Q: The target is an archaeal/vacuolar-type H+-ATPase subunit I from Paenibacillus, possibly one domain of it, and the binder is a 91-residue minibinder. What are the two starting sequences?

A: Every structure and outcome discussed here is a computer prediction judged at the binding interface, not a laboratory measurement.

Target sequence: MSRISVQVEDLRRAIQQCEQLRQRLLQQVATVKGISARLQEWKGKSAEELRMKMERFVQGANAKISELEQRIRELEAYISRMLEADRSLGWG

Starting binder sequence: MSEKKQIKKILDAIDDLIKELKKQVKKGKGSKKVKKKLKRFKKIAKELRKELKKKPKKGKLKRIEKIIYKLILGLMFILESLFKKEEKEEE

Structure prediction before any mutation:
Amino acid sequence: MSRISVQVEDLRRAIQQCEQLRQRLLQQVATVKGISARLQEWKGKSAEELRMKMERFVQGANAKISELEQRIRELEAYISRMLEADRSLGWG
Amino acid sequence: MSEKKQIKKILDAIDDLIKELKKQVKKGKGSKKVKKKLKRFKKIAKELRKELKKKPKKGKLKRIEKIIYKLILGLMFILESLFKKEEKEEE
Repeated sequence: MSRISVQVEDLRRAIQQCEQLRQRLLQQVATVKGISARLQEWKGKSAEELRMKMERFVQGANAKISELEQRIRELEAYISRMLEADRSLGWG
Repeated sequence: MSEKKQIKKILDAIDDLIKELKKQVKKGKGSKKVKKKLKRFKKIAKELRKELKKKPKKGKLKRIEKIIYKLILGLMFILESLFKKEEKEEE
């Protein structure tokens, strides 16, 4: 009982940390997209190189956001299985 | 419409990015070195605004654009550094 309670609490903390990082990455993506939009009419090779770097950053951050979302789902499912197993072993 | 007006918009975007990065550094997501770089980048942007107000000379806008390229590239590097630090905090 108390060991499962401690494990669930640790997993909930991990979920919260993943969610906080996800939110920070979303803010960073929004910032880069906002700058890219302001540079849209800037022409030339230098502007094209910067737009490509911004796109790469957005792609990498979005991939990490997806990884965090998947990790959160996995942790939530694991907690659910632990709580269901605990109830099944309970008498009464 | 004009090339000068475009450069002003880009400098505004640079100022906004610097403000956002300063906020992230204040939250303990950056180092003293990053704060120093951001102050230097803001000073350079301020000097570019002064140059933009002076009489146009041949090639001046192209030189300003080259400095802007380097500024944005440096700011993106700082942003990527903060991104990598946040990945380590996940552990």

Q: Trial 1 is Q6K, near the start of the binder's first helix. Does this change reduce how well the binder is predicted to hold the target?

A: No, the predicted hold becomes firmer, and K6 is carried forward. The side chain of Q6 hydrogen-bonds to the backbone of the target's E41. K6 gives up that bond and lies against E41 instead. A likely reason is charge: a long, positive lysine suits a spot beside a negative glutamate. Further along, the binder's E80 loses its contact with the target's F57, at no visible cost.

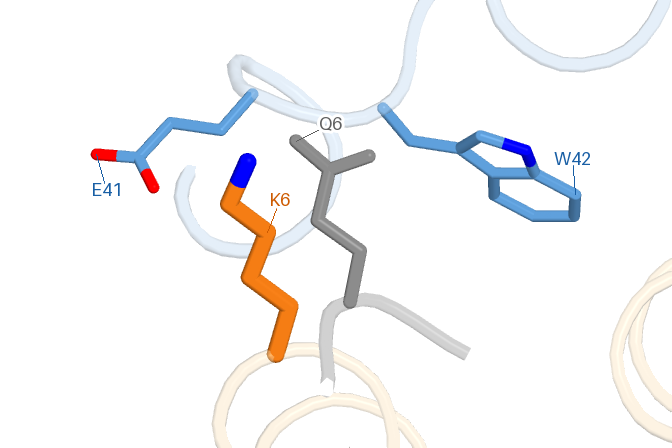
Close-up of Q6K beside the target's E41 and W42, with the old side chain in gray, the new one in orange and the target's residues in blue. The close-ups each come from a single predicted structure, whose polar contacts are dashed; the text counts only contacts that most of the models share.

Q: Trial 2 is L73N, in the middle of the binder's third helix. Is predicted binding preserved?

A: Preserved and improved, by the prediction, so N73 joins K6 in the best design so far. L73 rests on the target's L50 and K53, while N73 makes a hydrogen bond to K53. Asparagine can offer a lysine a polar partner, which leucine cannot, and that may be why it does better. The neighbours shift too: I7 now meets W42, I10 reaches R38 and Y69 touches A47, while A13 leaves R38 and Y69 drops its hydrogen bond to E49.

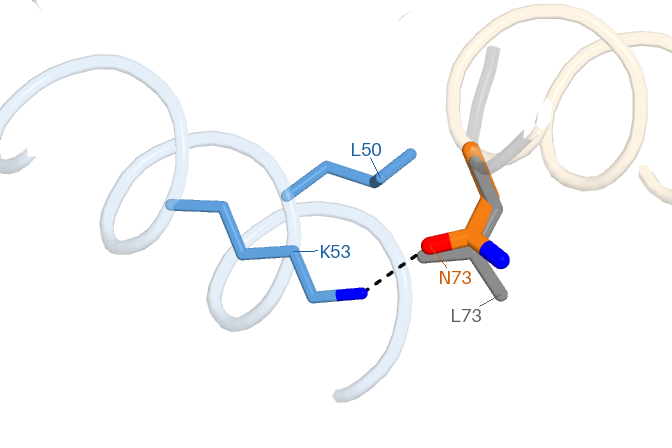
Close-up of L73N beside the target's L50 and K53.

Q: Trial 3 is I14L, in the first helix. Up, down or flat for predicted binding?

A: Down, and by a large margin, so I14 stays. The contacts don't explain a drop of this size. I14 only grazes the target's I35, and L14 has no lasting contact at all. Elsewhere, K9 comes away from R38 and I68 from W42. Leucine and isoleucine are equally greasy and equal in size, differing only in where they branch, so shape may matter here, but that is a guess.

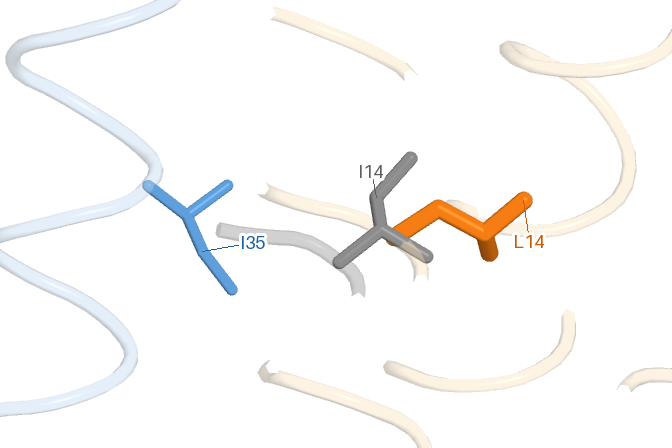
Close-up of I14L beside the target's I35.

Q: Trial 4 joins two changes, I10W + E80I, one in each of the two helices that meet the target. Does the pair reduce the predicted hold?

A: Yes, drastically: the model can no longer place the binder on the target with any confidence, and both changes are dropped. Before them, I10 sits against the target's R38, L39 and W42, and E80 just brushes F57. Tryptophan is much bulkier than isoleucine and may not fit that space, but the two changes come together, so neither can be blamed alone.

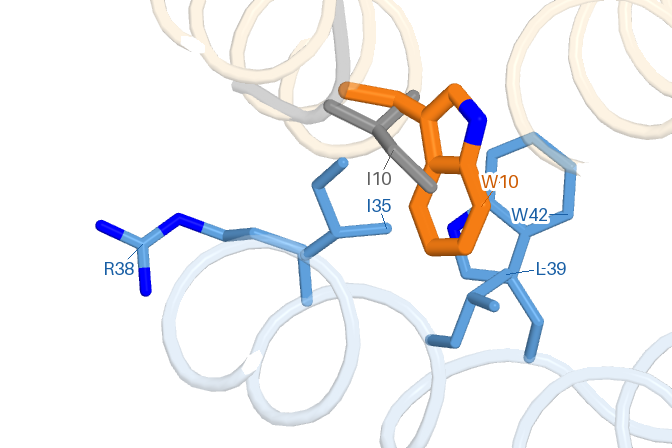
Close-up of I10W, laid onto the earlier design's pose, beside the target's I35, R38, L39 and W42.

Q: Trial 5 is L79E, in the third helix. Is predicted binding preserved?

A: No, it is greatly reduced, with no reliable placement left, so L79 stays. L79 nestles against the target's Q28 and F57. Glutamate is charged, and burying a charge beside an aromatic ring such as F57 is usually costly, which probably accounts for the loss.

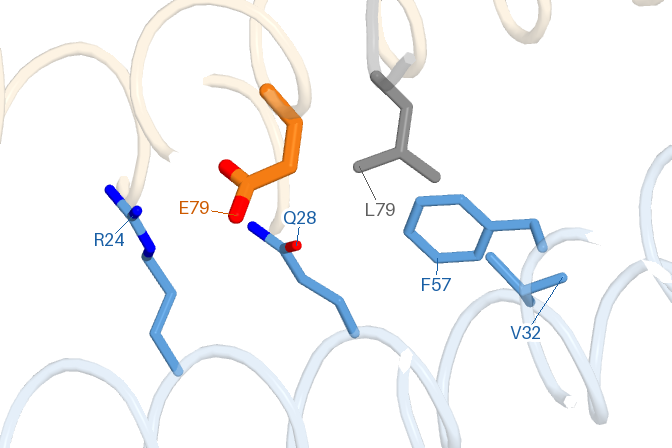
Close-up of L79E beside the target's R24, Q28, V32 and F57.

Q: Trial 6 is N73V, which puts a greasy side chain back at position 73. Up, down or flat?

A: Down, and steeply, in the predictions, so N73 stays. V73 cannot make the hydrogen bond to the target's K53 and only grazes that lysine. The first helix also resettles: A13 and D16 gain R38, D16 through a salt bridge, while K9 and I10 lose it and I7 leaves W42. Y69 regains its hydrogen bond to E49. Losing the polar partner for K53 is the plainest explanation, though the wider shift may contribute.

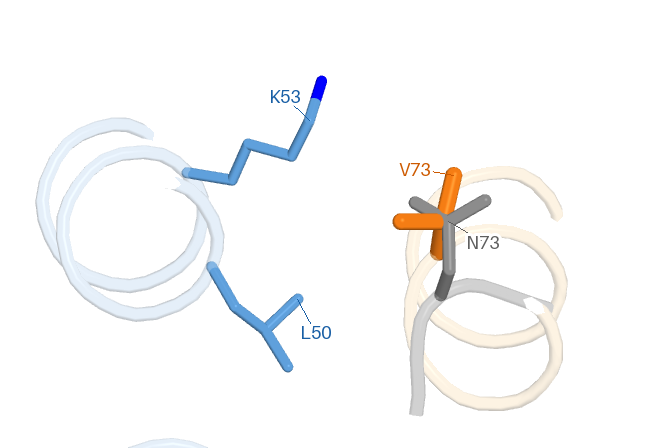
Close-up of N73V beside the target's L50 and K53.

Q: Trial 7 is F83I, towards the end of the third helix. Does it reduce the predicted hold?

A: Yes, the hold is predicted to be far weaker, and F83 is kept. The phenylalanine spans four target residues, L25, F57, A61 and K64. I83 still touches L25 and F57 but no longer reaches A61 or K64. Isoleucine is greasy too, so the likely problem is its smaller size and missing ring, which leave part of the surface uncovered.

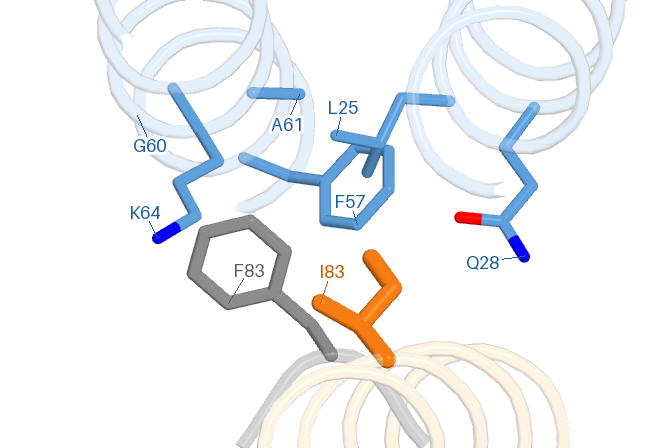
Close-up of F83I beside the target's L25, Q28, F57, G60, A61 and K64.

Q: Trial 8 joins I10M in the first helix with E86Q near the end of the third. Is predicted binding preserved?

A: Preserved and improved, according to the model, and both changes are carried forward. M10 keeps the contacts of I10 with the target's R38, L39 and W42 and adds I35, as a longer, more flexible side chain might. Q86 gives up a salt bridge with R24 but still rests on L21, which E90 now touches as well. The gain belongs to the pair; nothing here shows which change earns it.

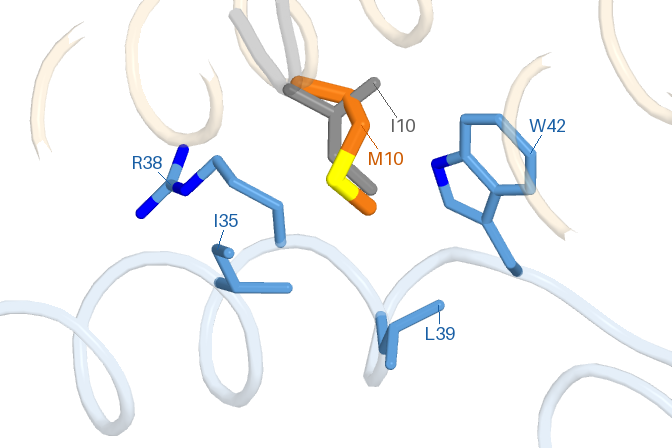
Close-up of I10M beside the target's I35, R38, L39 and W42.

Q: Trial 9 joins I14F and Q24E, both in the first helix. Up, down or flat?

A: Down, by a large margin: the predicted placement falls apart, and both changes are dropped. Beforehand, I14 barely meets the target's I35, whereas Q24 is busy, hydrogen-bonding to Q28 and to the backbone of the target's R24 and lying against both residues. F14 may be too large for its place and E24 may upset the hydrogen bonds, but this trial can't separate the two.

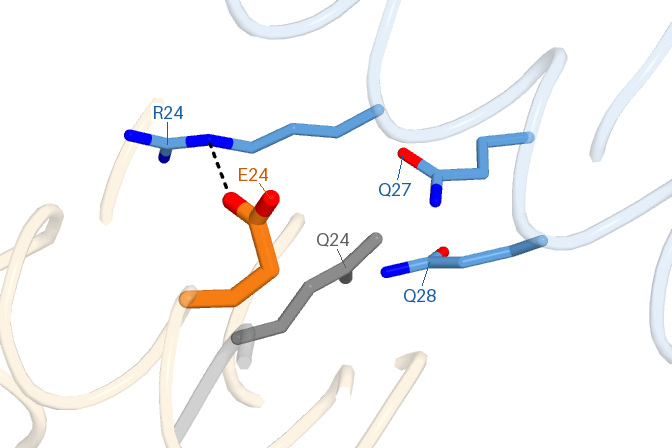
Close-up of Q24E beside the target's R24, Q27 and Q28.

Q: Trial 10 is E20M, in the first helix. Does it reduce the predicted hold?

A: No, the hold is expected to be firmer, and M20 enters the best design so far. E20 lies against the target's Q27 and T31, and M20 keeps both and adds Q28. The binder's Q24 also gains a hydrogen bond to Q27. None of these target residues is positively charged, so glutamate's charge has no partner among them, and a long, uncharged methionine probably covers them better.

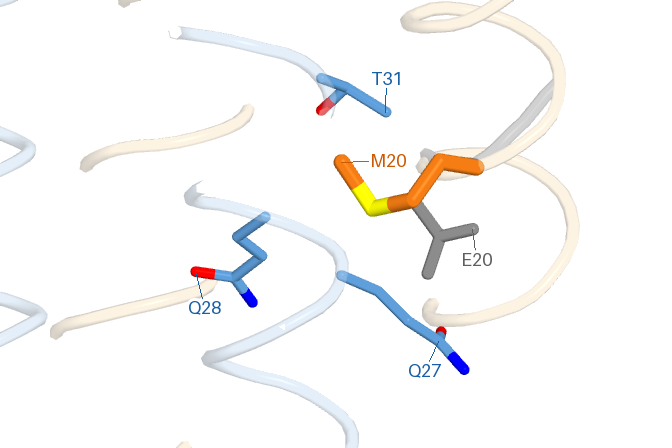
Close-up of E20M beside the target's Q27, Q28 and T31.

Q: Trial 11 is Q24E, this time without any change at position 14. Is predicted binding preserved?

A: No, it is reduced, though the binder keeps a definite placement, and Q24 stays. E24 gains a salt bridge with the target's R24 and keeps a hydrogen bond to Q28. It loses the hydrogen bonds to Q27 and to the backbone of R24. Glutamine can both give and accept hydrogen bonds, while charged glutamate only accepts them, so one salt bridge may not make up for the lost network. New contacts from K9 to R38 and M76 to K53 don't rescue it.

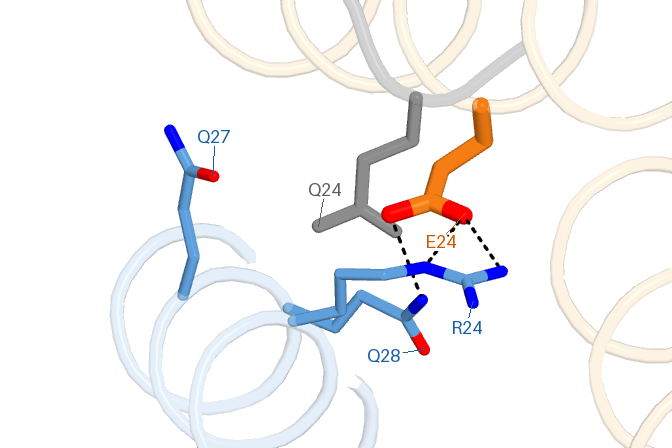
Close-up of Q24E beside the target's R24, Q27 and Q28.

Q: Trial 12 is I72G, in the third helix. Up, down or flat?

A: Down, and severely: the model loses its confident placement, so I72 stays. I72 fills space against the target's I35 and L50. Glycine has no side chain to do that, which likely leaves a hole in a greasy part of the interface.

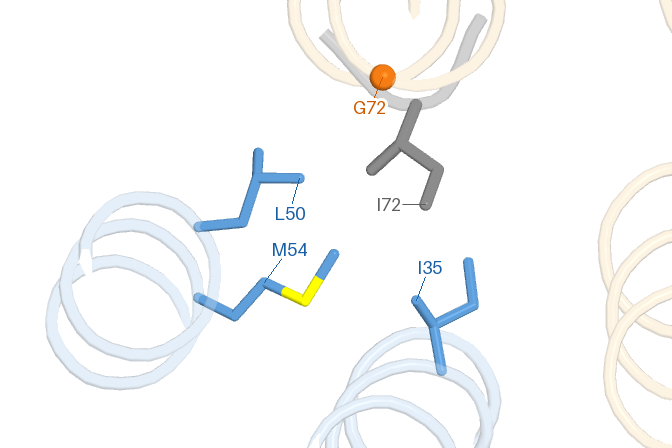
Close-up of I72G, laid onto the earlier design's pose, beside the target's I35, L50 and M54.

Q: Trial 13 joins K9D in the first helix with Y69L in the third. Does the pair reduce the predicted hold?

A: No, the hold is predicted to be about the same, and the best design so far is left as it was. K9 sits near the target's R38, positive beside positive, while D9 makes a hydrogen bond to R38 through its own backbone. L69 keeps Y69's contacts with W42 and A47 but loses S46 and L50. A13 gains R38, and M20 lets go of Q27. Relief at one position may offset loss at the other, but the pair alone can't show that.

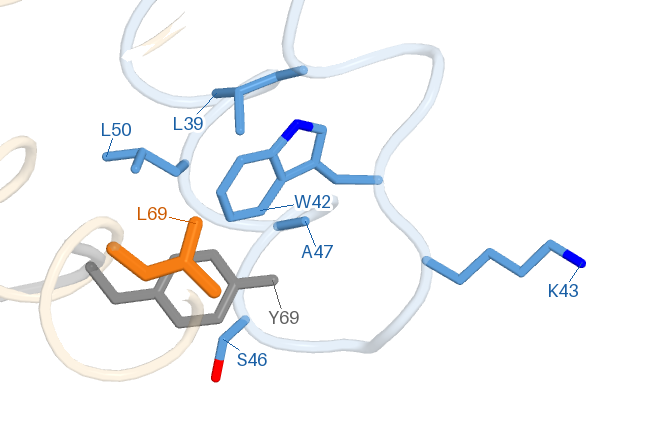
Close-up of Y69L beside the target's L39, W42, K43, S46, A47 and L50.

Q: Trial 14 is N73V again, now in a binder that also carries M10, M20 and Q86. Is predicted binding preserved?

A: Yes, essentially preserved, though not improved, so N73 remains. The hydrogen bond to the target's K53 disappears again, V73 only skims L50, and Q24 no longer lies against Q28. The same change is very costly in trial 6, so the value of that hydrogen bond seems to depend on the rest of the binder. The contacts don't show why.

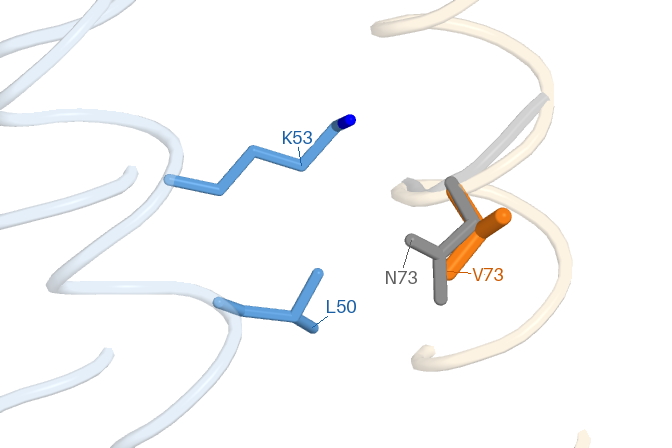
Close-up of N73V beside the target's L50 and K53.

Q: Trial 15 is F77D, in the third helix. Up, down or flat?

A: Flat, as far as the model can tell, and F77 stays. F77 has no lasting contact with the target, whereas D77 forms a salt bridge with K53. The opposite charges match, yet no gain follows. Salt bridges at a surface often add little, because both charges must give up water to pair.

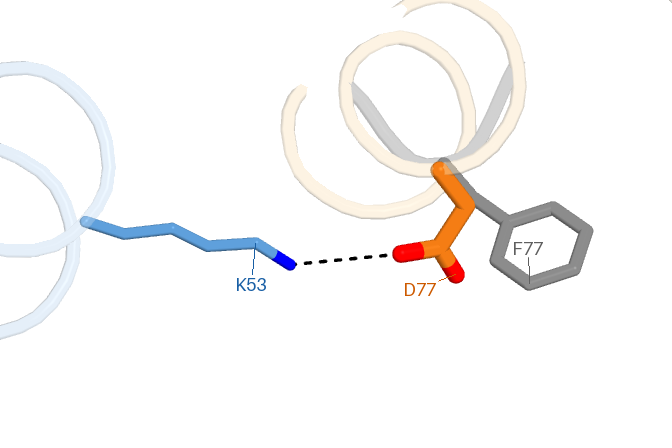
Close-up of F77D beside the target's K53.

Q: Trial 16 is Y69L on its own. Does it reduce the predicted hold?

A: No, the hold is essentially unaffected in the predictions, and Y69 is retained. L69 again keeps the target's W42 and A47 and loses S46 and L50. At the far end of the interface, K6 loses its hydrogen bond to the backbone of E41. Leucine is smaller than tyrosine but still greasy, and the contacts it keeps may be the ones that count.

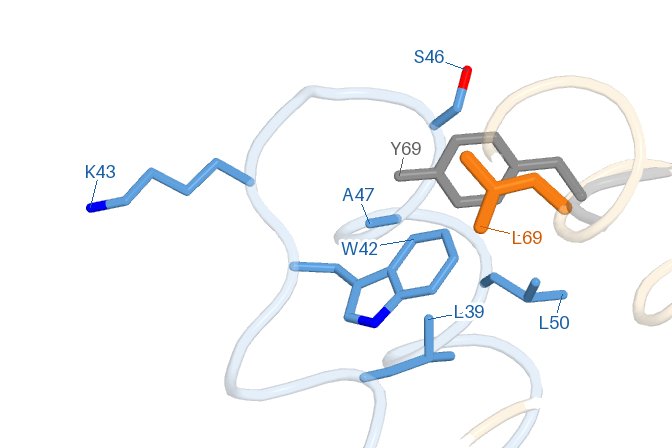
Close-up of Y69L beside the target's L39, W42, K43, S46, A47 and L50.

Q: Trial 17 is E90A, next to the last residue of the binder. Is predicted binding preserved?

A: Yes, about the same, so E90 stays by default. E90 touches the target's L21 and L68 and forms salt bridges with K64 and R71. A90 keeps only a faint touch on L21. Losing so much for no predicted cost suggests that these charge pairs, at the very end of the chain, contribute little.

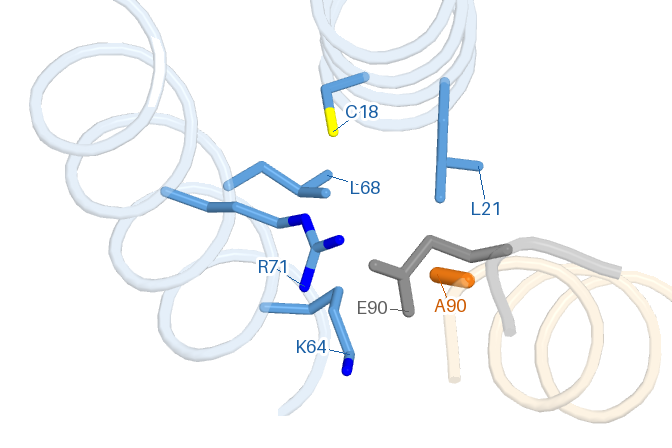
Close-up of E90A beside the target's C18, L21, K64, L68 and R71.

Q: Trial 18 joins D16G in the first helix with Y69L. Up, down or flat?

A: Flat, by the prediction, and neither change is adopted. D16 only grazes the target's T31, and G16 does the same, so little is lost there. L69 makes the same trade as before. K9 gains R38 while A13 leaves I35. Glycine often loosens a helix, but no penalty shows here.

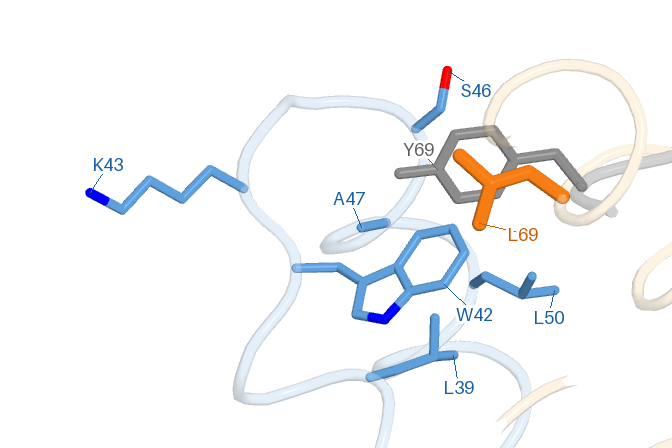
Close-up of Y69L beside the target's L39, W42, K43, S46, A47 and L50.

Q: Which design is best overall?

A: The one standing after trial 10, with Q6K, I10M, E20M, L73N and E86Q. It is predicted to bind far better than the starting design, and its modelled interface is confident.

Final binder sequence: MSEKKKIKKMLDAIDDLIKMLKKQVKKGKGSKKVKKKLKRFKKIAKELRKELKKKPKKGKLKRIEKIIYKLINGLMFILESLFKKQEKEEE

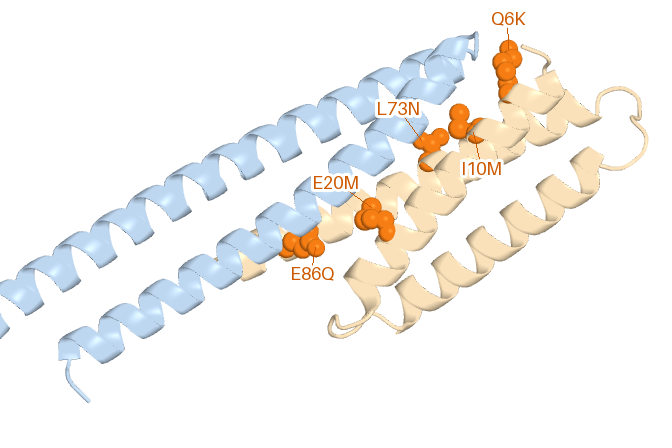
The whole final complex, with the target in pale blue, the binder in pale orange and the side chains that differ from the start as orange spheres.

Q: What does this target want from a binder?

A: The predictions favor two helices that set a greasy core against the target and place polar groups around it. In the third helix, I72, L79 and F83 carry much of the load against the target's I35, L50, Q28, F57 and L25. Position 72 needs a real side chain, 79 a greasy one without charge, and 83 a large aromatic one. M76, on V32, M54 and F57, looks like part of the same core, as does L17 on I35, though neither is tested.

In the first helix, long, flexible, uncharged side chains do well. Methionine at 20 helps by itself; methionine at 10 helps only as tested, together with Q86. Position 14 is best left as isoleucine: leucine alone is very costly, and phenylalanine fails alongside Q24E.

Polar side chains pay where they match a neighbour: lysine at 6 beside E41, and glutamine at 24 among R24, Q27 and Q28, where glutamate is worse. Asparagine at 73 beats leucine, but its edge over valine is large in one background and absent in another.

Avoid charge in the greasy core, and don't expect every added salt bridge to help. Positions 69, 77 and 90 tolerate the changes tried, as do 9 and 16, though those two are tested only alongside Y69L.